Mutational analysis of a nanobody against a nucleoside diphosphate kinase regulator

A surface that mixes hydrophobic side chains with exposed backbone asks a binder to cover the former while replacing the hydrogen bonds that the latter makes with water. Such a site, on the nucleoside diphosphate kinase regulator from Alphaproteobacteria, was the target for a 119-residue nanobody. All structures were modeled, and every binding outcome was a prediction drawn from them, not a measurement.

Target sequence: MNRKSMLGDPPPIRITPHDLGRLDVLLAHLSQPAGVIDFLQREVDRADVADYSDDGGTPFVRLGSRVTFADDRGTRHTATLITPDEAARRQDGISILTPVGAALLGLSEGQSIAYGTLDGRTKSVQVLRIEPPAA

Starting nanobody: EVQLVESGGGVVQPGGSLRLSCAASGFTISTYYMYWYRQAAGIERELIASIDRDGSTDYVDSVKGRFTISRDNSENTMYLQMNSLRAEDTGLYYCAATYITDWKYNTYWGQGTLVTVSS

Structure prediction before any mutation:
């Protein structure tokens, strides 16, 4: 038994209906990299479907959010969560099809999540700040 | 400079076979996920086959059993064997190579090679 759940059970997360639809399409047409796809599918499956307008203003990370987060070493990063087809136009983007990108989806400020790296290690990220998608 | 160059396209009759090659230069394909896409006239490019770094493959239903993707890392080349070709397989065929890390996802594209299936 690895230590992944001793960082805490995964936090509850939310997904908008729009993002759910986009990710369902994306995941239906991809099978690689399998580890990231499997993780992202599990995150989508467990998420509560919510709309920003319905939740009283508590933000969560969605496609297009600009997110400031801390890695395991406490180093802060700021990036926009994007799909792979947006990557050519977004120098500050982090793709949903990466371990870190998939881990950020649906988190609220202050929440942390453990994720598996591509080389099989367990790391975590913590969301510090969320800016909503630009109009 | 990074380059992917497709070759092996041409005109074939229905039921025929073609073998496409995708030769990479400027990087080593061994750590990349490799893909074949096709684009028919007036339609968006569609993924048809993929191959992982460990050789694991996947295909869309319309080509399963007829197309085989493979890679030869020593020749820095990916292949697509296309058998039992149909008119609907006509289009431009592109290869793509994707490098992924824990937070980056980068894809290189080839220029395409034309496959025409006609009687």
């Amino acid at each position: 038994m690895n230590r992944k759940s001793m960082l805490g059970d995964p936090p509850p997360i939310r997904i908008t209906p729009h993002d759910l639809g986009r990710l369902d399409v994306l995941l239906a047409h991809l099978s690689q990299p399998a580890g990231v796809i499997d993780f992202l599918q599990r995150e989508v499956d467990r998420a509560d479907v919510a709309d920003y307008s319905d939740d009283g203003g508590t933000p969560f990370v969605r496609l297009g959010s600009r997110v400031t987060f801390a890695d395991d070493r406490g180093t802060r990063h700021t990036a926009t969560l994007i799909t792979p087809d947006e990557a050519a136009r977004r120098q500050d983007g982090i793709s949903i099809l990466t371990p870190v990108g998939a881990a950020l989806l649906g988190l609220s400020e202050g929440q942390s999540i453990a994720y598996g790296t591509l080389d099989g290690r367990t790391k975590s990220v913590q969301v510090l700040r969320i800016e909503p998608p630009a109009a | 400079e990074v380059q992917l160059v497709e070759s092996g396209g041409g005109v074939v009759q229905p039921g025929g076979s073609l073998r496409l090659s995708c030769a990479a230069s400027g990087f080593t394909i061994s750590t990349y996920y490799m893909y074949w896409y096709r684009q028919a006239a007036g339609i968006e490019r569609e993924l048809i086959a993929s191959i992982d770094r460990d050789g694991s493959t996947d295909y869309v239903d319309s080509v399963k059993g007829r197309f085989t993707i493979s890679r030869d890392n020593s020749e820095n080349t990916m292949y697509l064997q296309m058998n039992s070709l149909r008119a609907e397989d006509t289009g431009l065929y592109y290869c793509a190579a994707t490098y992924i890390t824990d937070w980056k996802y980068n894809t290189y594209w080839g220029q395409g090679t034309l496959v025409t299936v006609s009687s």

Residues were numbered sequentially along each chain, not by an antibody scheme. Initially, binder Y33 in CDR1 and D52, S56 and D58 in CDR2 met the target's S31–P33 loop, while CDR3 reached target P33, P84, much of I94–V100, T117 and L118. At each step, a script mutated the incumbent, the best design so far.

Step 1. S50R replaced a CDR2 serine that only grazed target S31 and Q32. Carrying this mutation, the binder formed a predicted interaction that roughly matched that of the incumbent, which was retained. The arginine hydrogen-bonded to the backbone of target L30 and Q32, and binder L47 and Y105 gained contacts with the same loop. However, binder Y33 and D52 lost their hold on target Q32, so gains and losses may have cancelled.

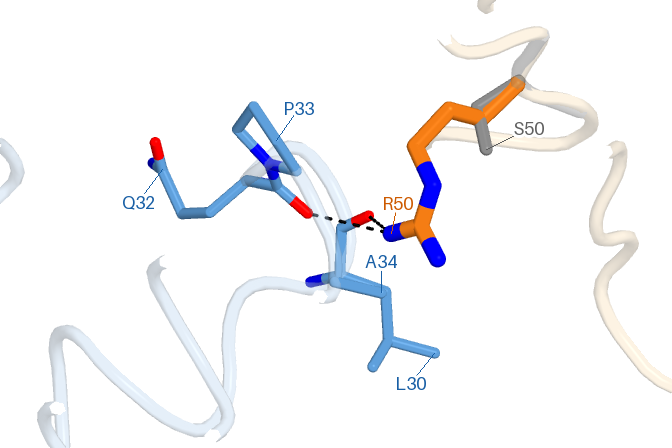
S50R near target L30, Q32 and P33, with the earlier binder overlaid on the new pose (old side chain gray, new orange, target residues blue). Each close-up shows one of several predicted models, with close polar atoms joined by dashes; the text counts only contacts that most of the models share.

Step 2. D102S shortened a CDR3 aspartate that packed against target P99 and T117, hydrogen-bonded through its backbone to target T98 and V100, and bonded to the backbone of target L118. Set against the incumbent, the variant was a weaker predicted binder and was discarded. It could not be placed reliably on the target. Serine may have been too short to reproduce the carboxylate's bond to target L118.

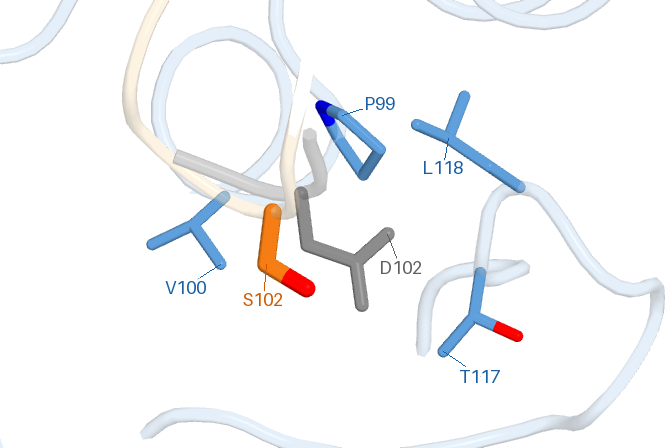
D102S beside target P99, V100, T117 and L118.

Step 3. Y35N, D58P and Y105R altered all three CDRs. Binder Y35 had brushed target Q32, D58 had packed against and hydrogen-bonded to target S31, and Y105 had rested on target P84, S95 and L97. Predicted affinity improved, and this variant became the incumbent. Binder N35 hydrogen-bonded to target Q32, while R105 bonded to the backbone of target Q32 and L97 and packed against the latter. Binder K104 gained bonds to the backbone of target Q91 and G93, whereas binder P58 made no steady contact and D52 lost its hydrogen bond. The new polar contacts plausibly outweighed the losses, although no single mutation could be credited.

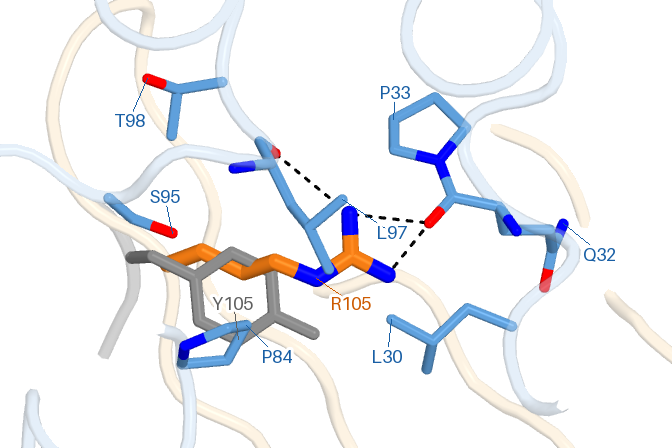
Y105R among target Q32, P84, S95 and L97.

Step 4. N35Y and R105Y restored both tyrosines, replacing the binder's hydrogen-bonding partners for target Q32 and L97 while keeping its P58. With these mutations, the modeled interaction was weaker than the incumbent's, and neither was kept. No dependable pose emerged. The comparison suggested that binder N35, R105 or both contributed to the previous gain, which proline alone did not reproduce.

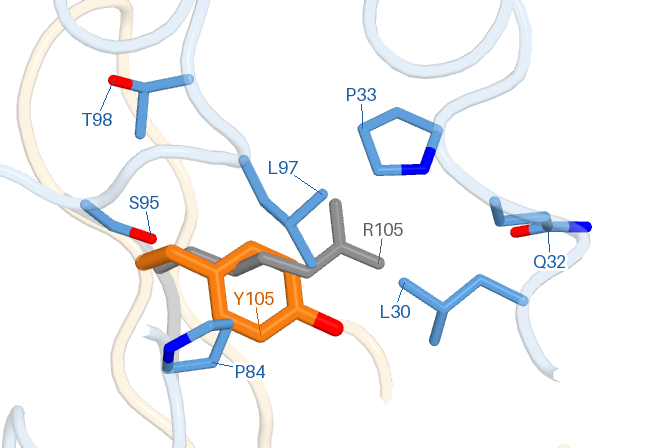
R105Y among target Q32, P84, S95 and L97.

Step 5. K104L exchanged the CDR3 lysine that hydrogen-bonded to the backbone of target Q91 and G93. The variant was predicted to be a stronger binder than the incumbent and replaced it. The leucine merely skimmed target T98, and binder I100 lost its packing there, but binder L47, P58 and V60 all gained contact with target L30. The leucine's own contacts did not explain the gain; a shift that brought the framework against this hydrophobic target residue may have been responsible.

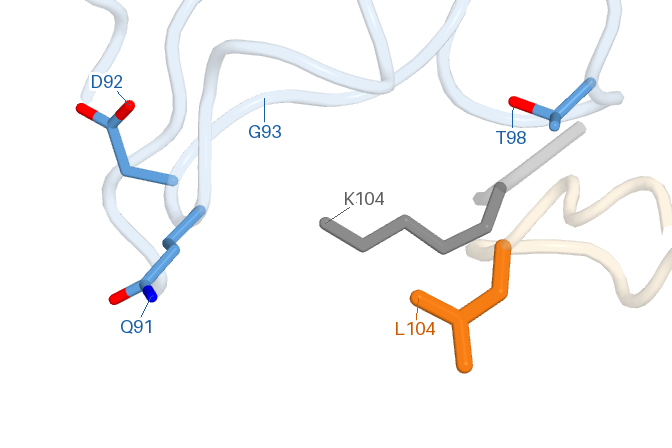
K104L near target Q91, D92, G93 and T98.

Step 6. N35Y, I100L and R105H were introduced together. Binder N35 had bonded to target Q32, and I100 had packed against target Q32, P33 and L118. Binder R105 had bridged the backbone of target Q32 and L97 while lying on target P84, S95 and L97. Computed affinity declined sharply, and the incumbent stood. No trustworthy pose was obtained. Histidine probably lacked the reach for the bridge, though the other mutations may also have contributed.

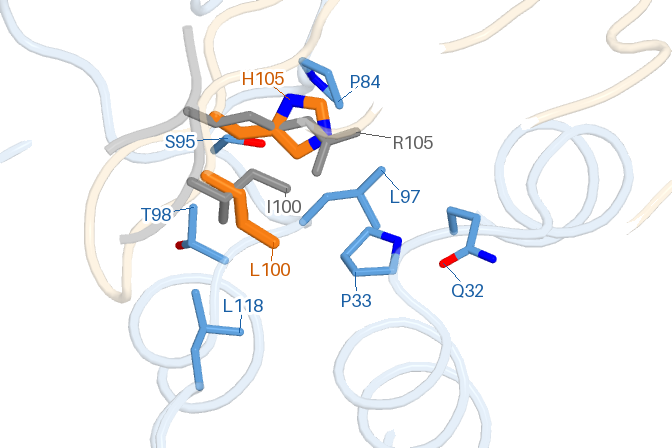
R105H and I100L with target Q32, P33, L97 and L118.

Step 7. D102L and R105F placed hydrophobic side chains at two CDR3 positions that had bonded to target backbone, the first at V100 and L118 and the second at Q32 and L97. The resulting interaction was predicted to be far weaker than the incumbent's, and the pair was rejected. The binding geometry was uncertain, but neither new side chain could form conventional hydrogen bonds, a likely cost beside exposed backbone.

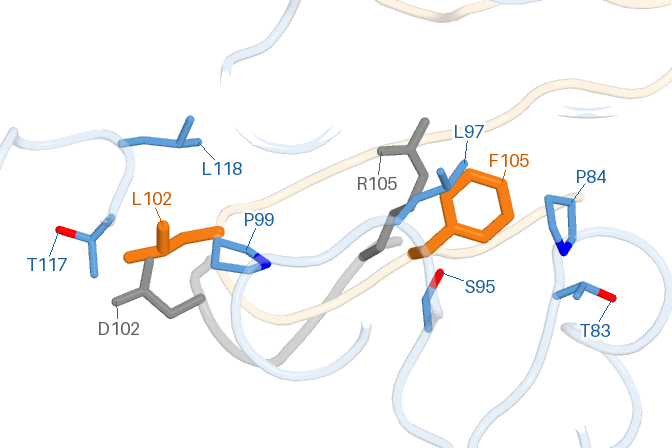
R105F and D102L with target P84, L97, P99 and L118.

Step 8. I100M, W103F and R105L all fell in CDR3. Binder I100 had contacted target Q32, P33 and L118, W103 had covered target F69, H77, I94 and V100, and R105 had linked target Q32 and L97. Compared with the incumbent, the variant was a much weaker predicted binder and was dropped. Its contacts could not be assigned with confidence. Loss of the arginine's bonds was one plausible cause, inseparable here from altered packing.

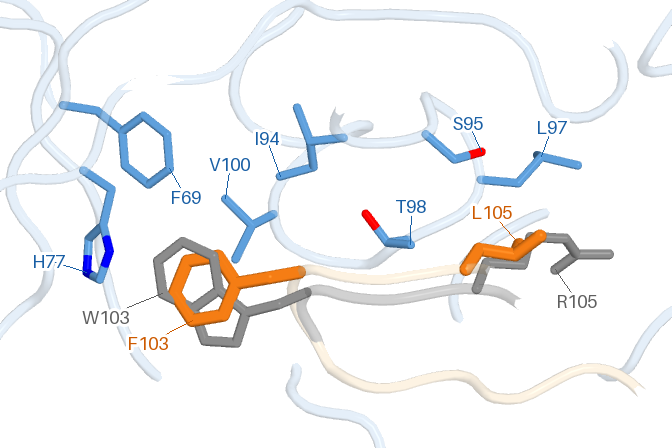
W103F and R105L with target F69, H77, I94, L97 and V100.

Step 9. N35Y and R105L replaced the asparagine bonded to target Q32 and the arginine bonded to the backbone of target Q32 and L97. Predicted affinity fell steeply, leaving the incumbent in place. No reliable arrangement was found. Because binder I100 and W103 were intact this time, changing the two polar residues appeared sufficient for a large loss.

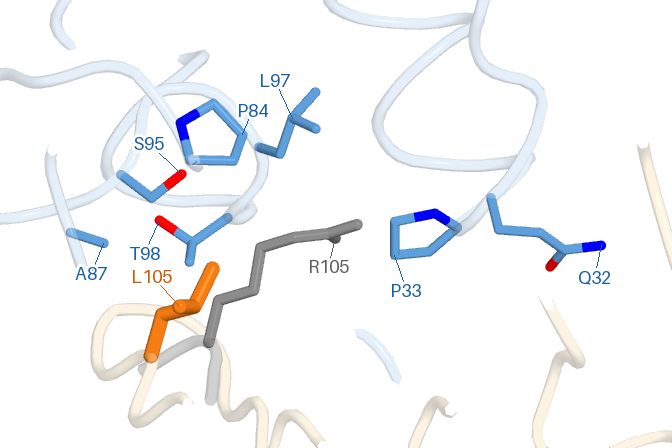
R105L near target Q32, P84, S95 and L97.

Step 10. P58T and Y59W in CDR2 were combined with I100F. Binder P58 had packed against target L30, which Y59 touched only lightly, and binder I100 had lain against target Q32, P33 and L118. Carrying all three, the binder formed a far weaker modeled interaction than the incumbent and was set aside. Its placement remained unresolved. The larger aromatic groups may have crowded the interface, but their effects were not isolated.

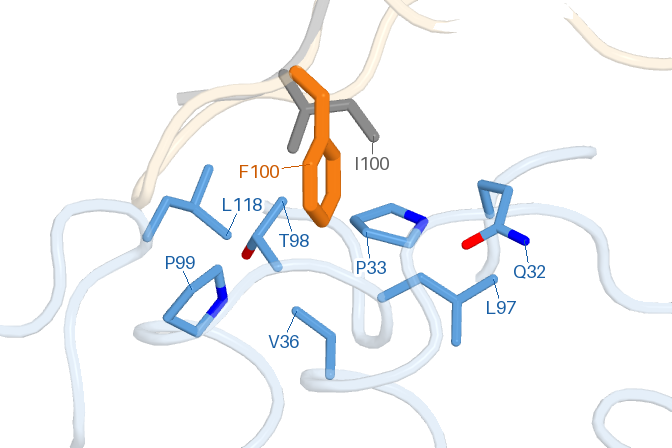
I100F among target Q32, P33, T98 and L118.

Step 11. W103Y and L104D changed the tryptophan covering target F69, H77, I94 and V100 and the leucine in marginal contact with target T98. Set against the incumbent, this variant was expected to bind far more weakly and was not retained. The model gave no credible pose. Adding a hydroxyl and a charge near a largely hydrophobic patch may have made burial costly.

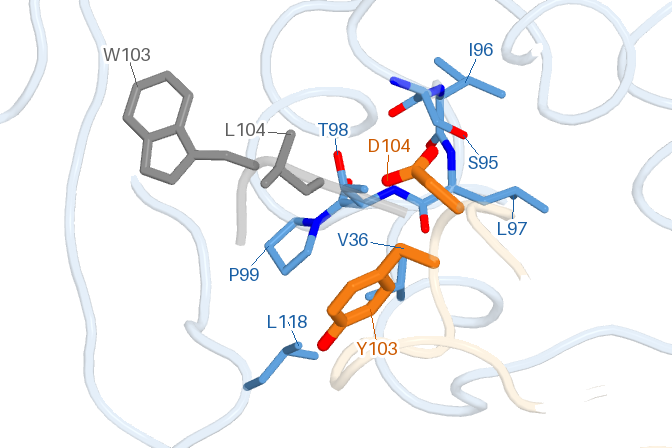
W103Y and L104D, overlaid on the earlier design's pose, near target S95, L97, T98 and P99.

Step 12. R105E reversed the charge of the CDR3 residue that bonded to the backbone of target Q32 and L97 and packed against target P84, S95 and L97. Predicted affinity declined greatly, and the arginine stayed. Although no pose was well supported, this mutation isolated the importance of the position. Arginine can donate hydrogen bonds to backbone carbonyls, whereas the shorter, negative glutamate presumably could not satisfy them.

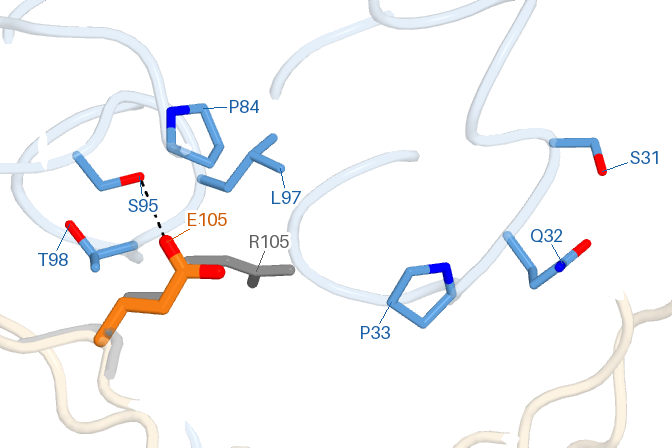
R105E among target Q32, P84, S95 and L97.

Step 13. T101V, D102W and L104H modified the middle of CDR3. Binder T101 had grazed target T98, P99 and L118, and L104 had grazed target T98. Binder D102 had packed against target P99 and T117 and bonded to target V100 and L118. With these mutations, the computed interaction was much weaker than that of the incumbent, which was kept. New contacts could not be established. Exchanging the well-connected aspartate for a bulky ring seemed the likeliest cause, though it was not tested alone.

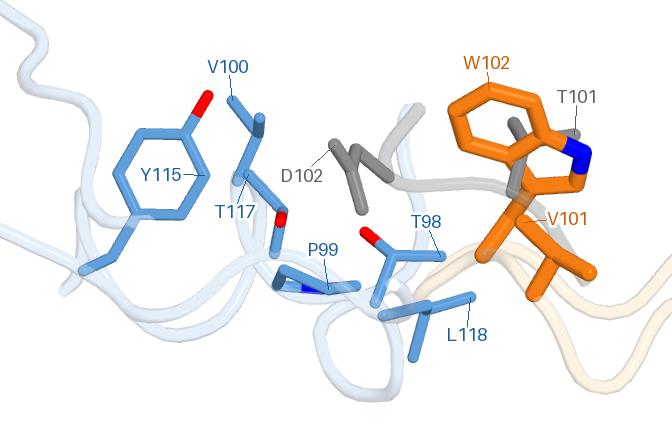
D102W and T101V, overlaid on the earlier design's pose, beside target P99, V100, T117 and L118.

Step 14. S50I and W103M replaced a CDR2 serine that scarcely reached target Q32 and the CDR3 tryptophan on target F69, H77, I94 and V100. The variant was a stronger predicted binder than the incumbent and succeeded it. Binder I50 packed against target L30, S31 and Q32, and M103 kept the tryptophan's partners, while binder P58 lost contact with target L30. Isoleucine may have filled space left by serine, and flexible methionine may have fitted the hydrophobic patch, but their contributions were not separated.

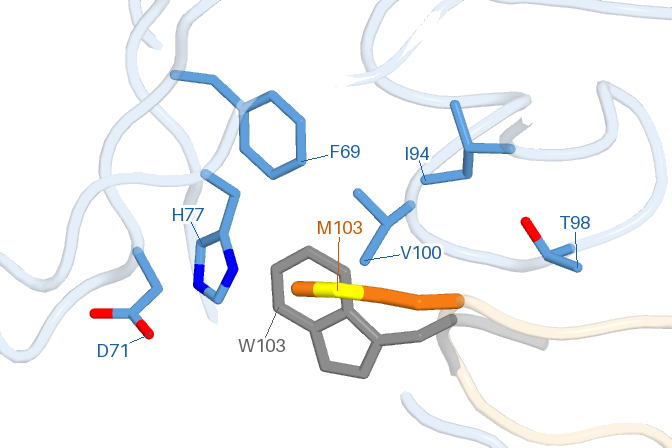
W103M against target F69, H77, I94 and V100.

Step 15. D102W and R105W replaced the aspartate bonded to target T98, V100 and L118 and the arginine bridging target Q32 and L97. Modeled affinity dropped sharply, and neither mutation was carried forward. No convincing pose resulted. The rigid indole rings probably could not reproduce the hydrogen-bond geometry of the charged side chains.

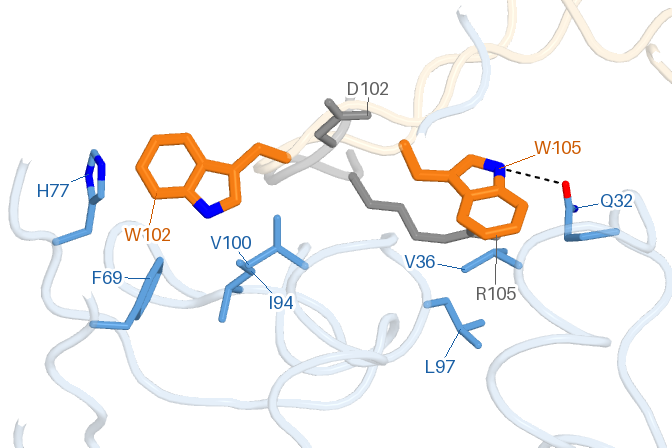
R105W and D102W with target Q32, F69, I94, L97 and V100.

Step 16. D52L and R105W changed a CDR2 aspartate in slight contact with target Q32 and the arginine that bonded to target Q32 and L97 and packed against target S95. Carrying both, the binder formed a far weaker predicted interaction, and the incumbent remained. The pose was again uncertain. Given the aspartate's minor contact, loss of the arginine was the more probable explanation.

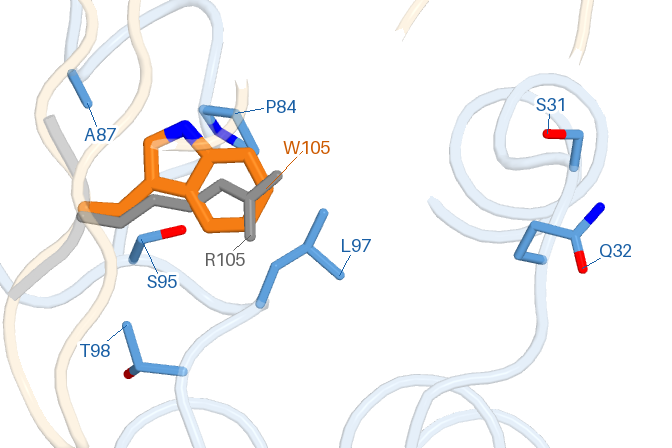
R105W near target Q32, P84, S95 and L97.

The best design overall came from step 14 and carried Y35N, S50I, D58P, W103M, K104L and Y105R. It was predicted to bind far better than the starting nanobody, and its interface was modeled with moderate confidence.

Final nanobody: EVQLVESGGGVVQPGGSLRLSCAASGFTISTYYMNWYRQAAGIERELIAIIDRDGSTPYVDSVKGRFTISRDNSENTMYLQMNSLRAEDTGLYYCAATYITDMLRNTYWGQGTLVTVSS

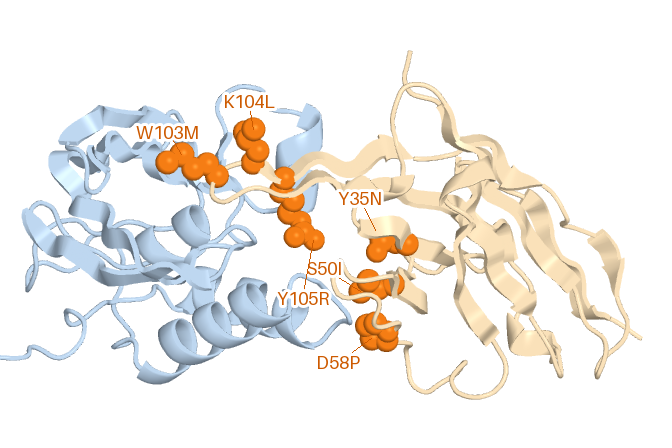
The final complex, with the target pale blue, the binder pale orange and side chains that differ from the start as orange spheres.

The predictions favored a binder with two polar CDR3 anchors on target backbone: D102 at target V100 and L118, and R105 spanning target Q32 and L97. Every variant that replaced either anchor lost predicted affinity, including a single mutation at each position. Binder N35 belonged to the favored combination, but it was never tested alone and was not among the final model's main contacts.

Around these anchors, the predictions favored hydrophobic packing: binder M103 on target F69, H77, I94 and V100; binder I100 on target P33 and L118; and binder Y33, I50 and framework L47 and V60 along the target's L30–P33 loop. Leucine was preferred to lysine at binder position 104 despite little direct contact. The predictions argued against serine at 102, a negative charge at 105, and hydrophobic or aromatic replacements for either anchor. More tentatively, since the evidence came only from combined mutations, they disfavored replacing binder I100 or adding polarity at positions 103 and 104.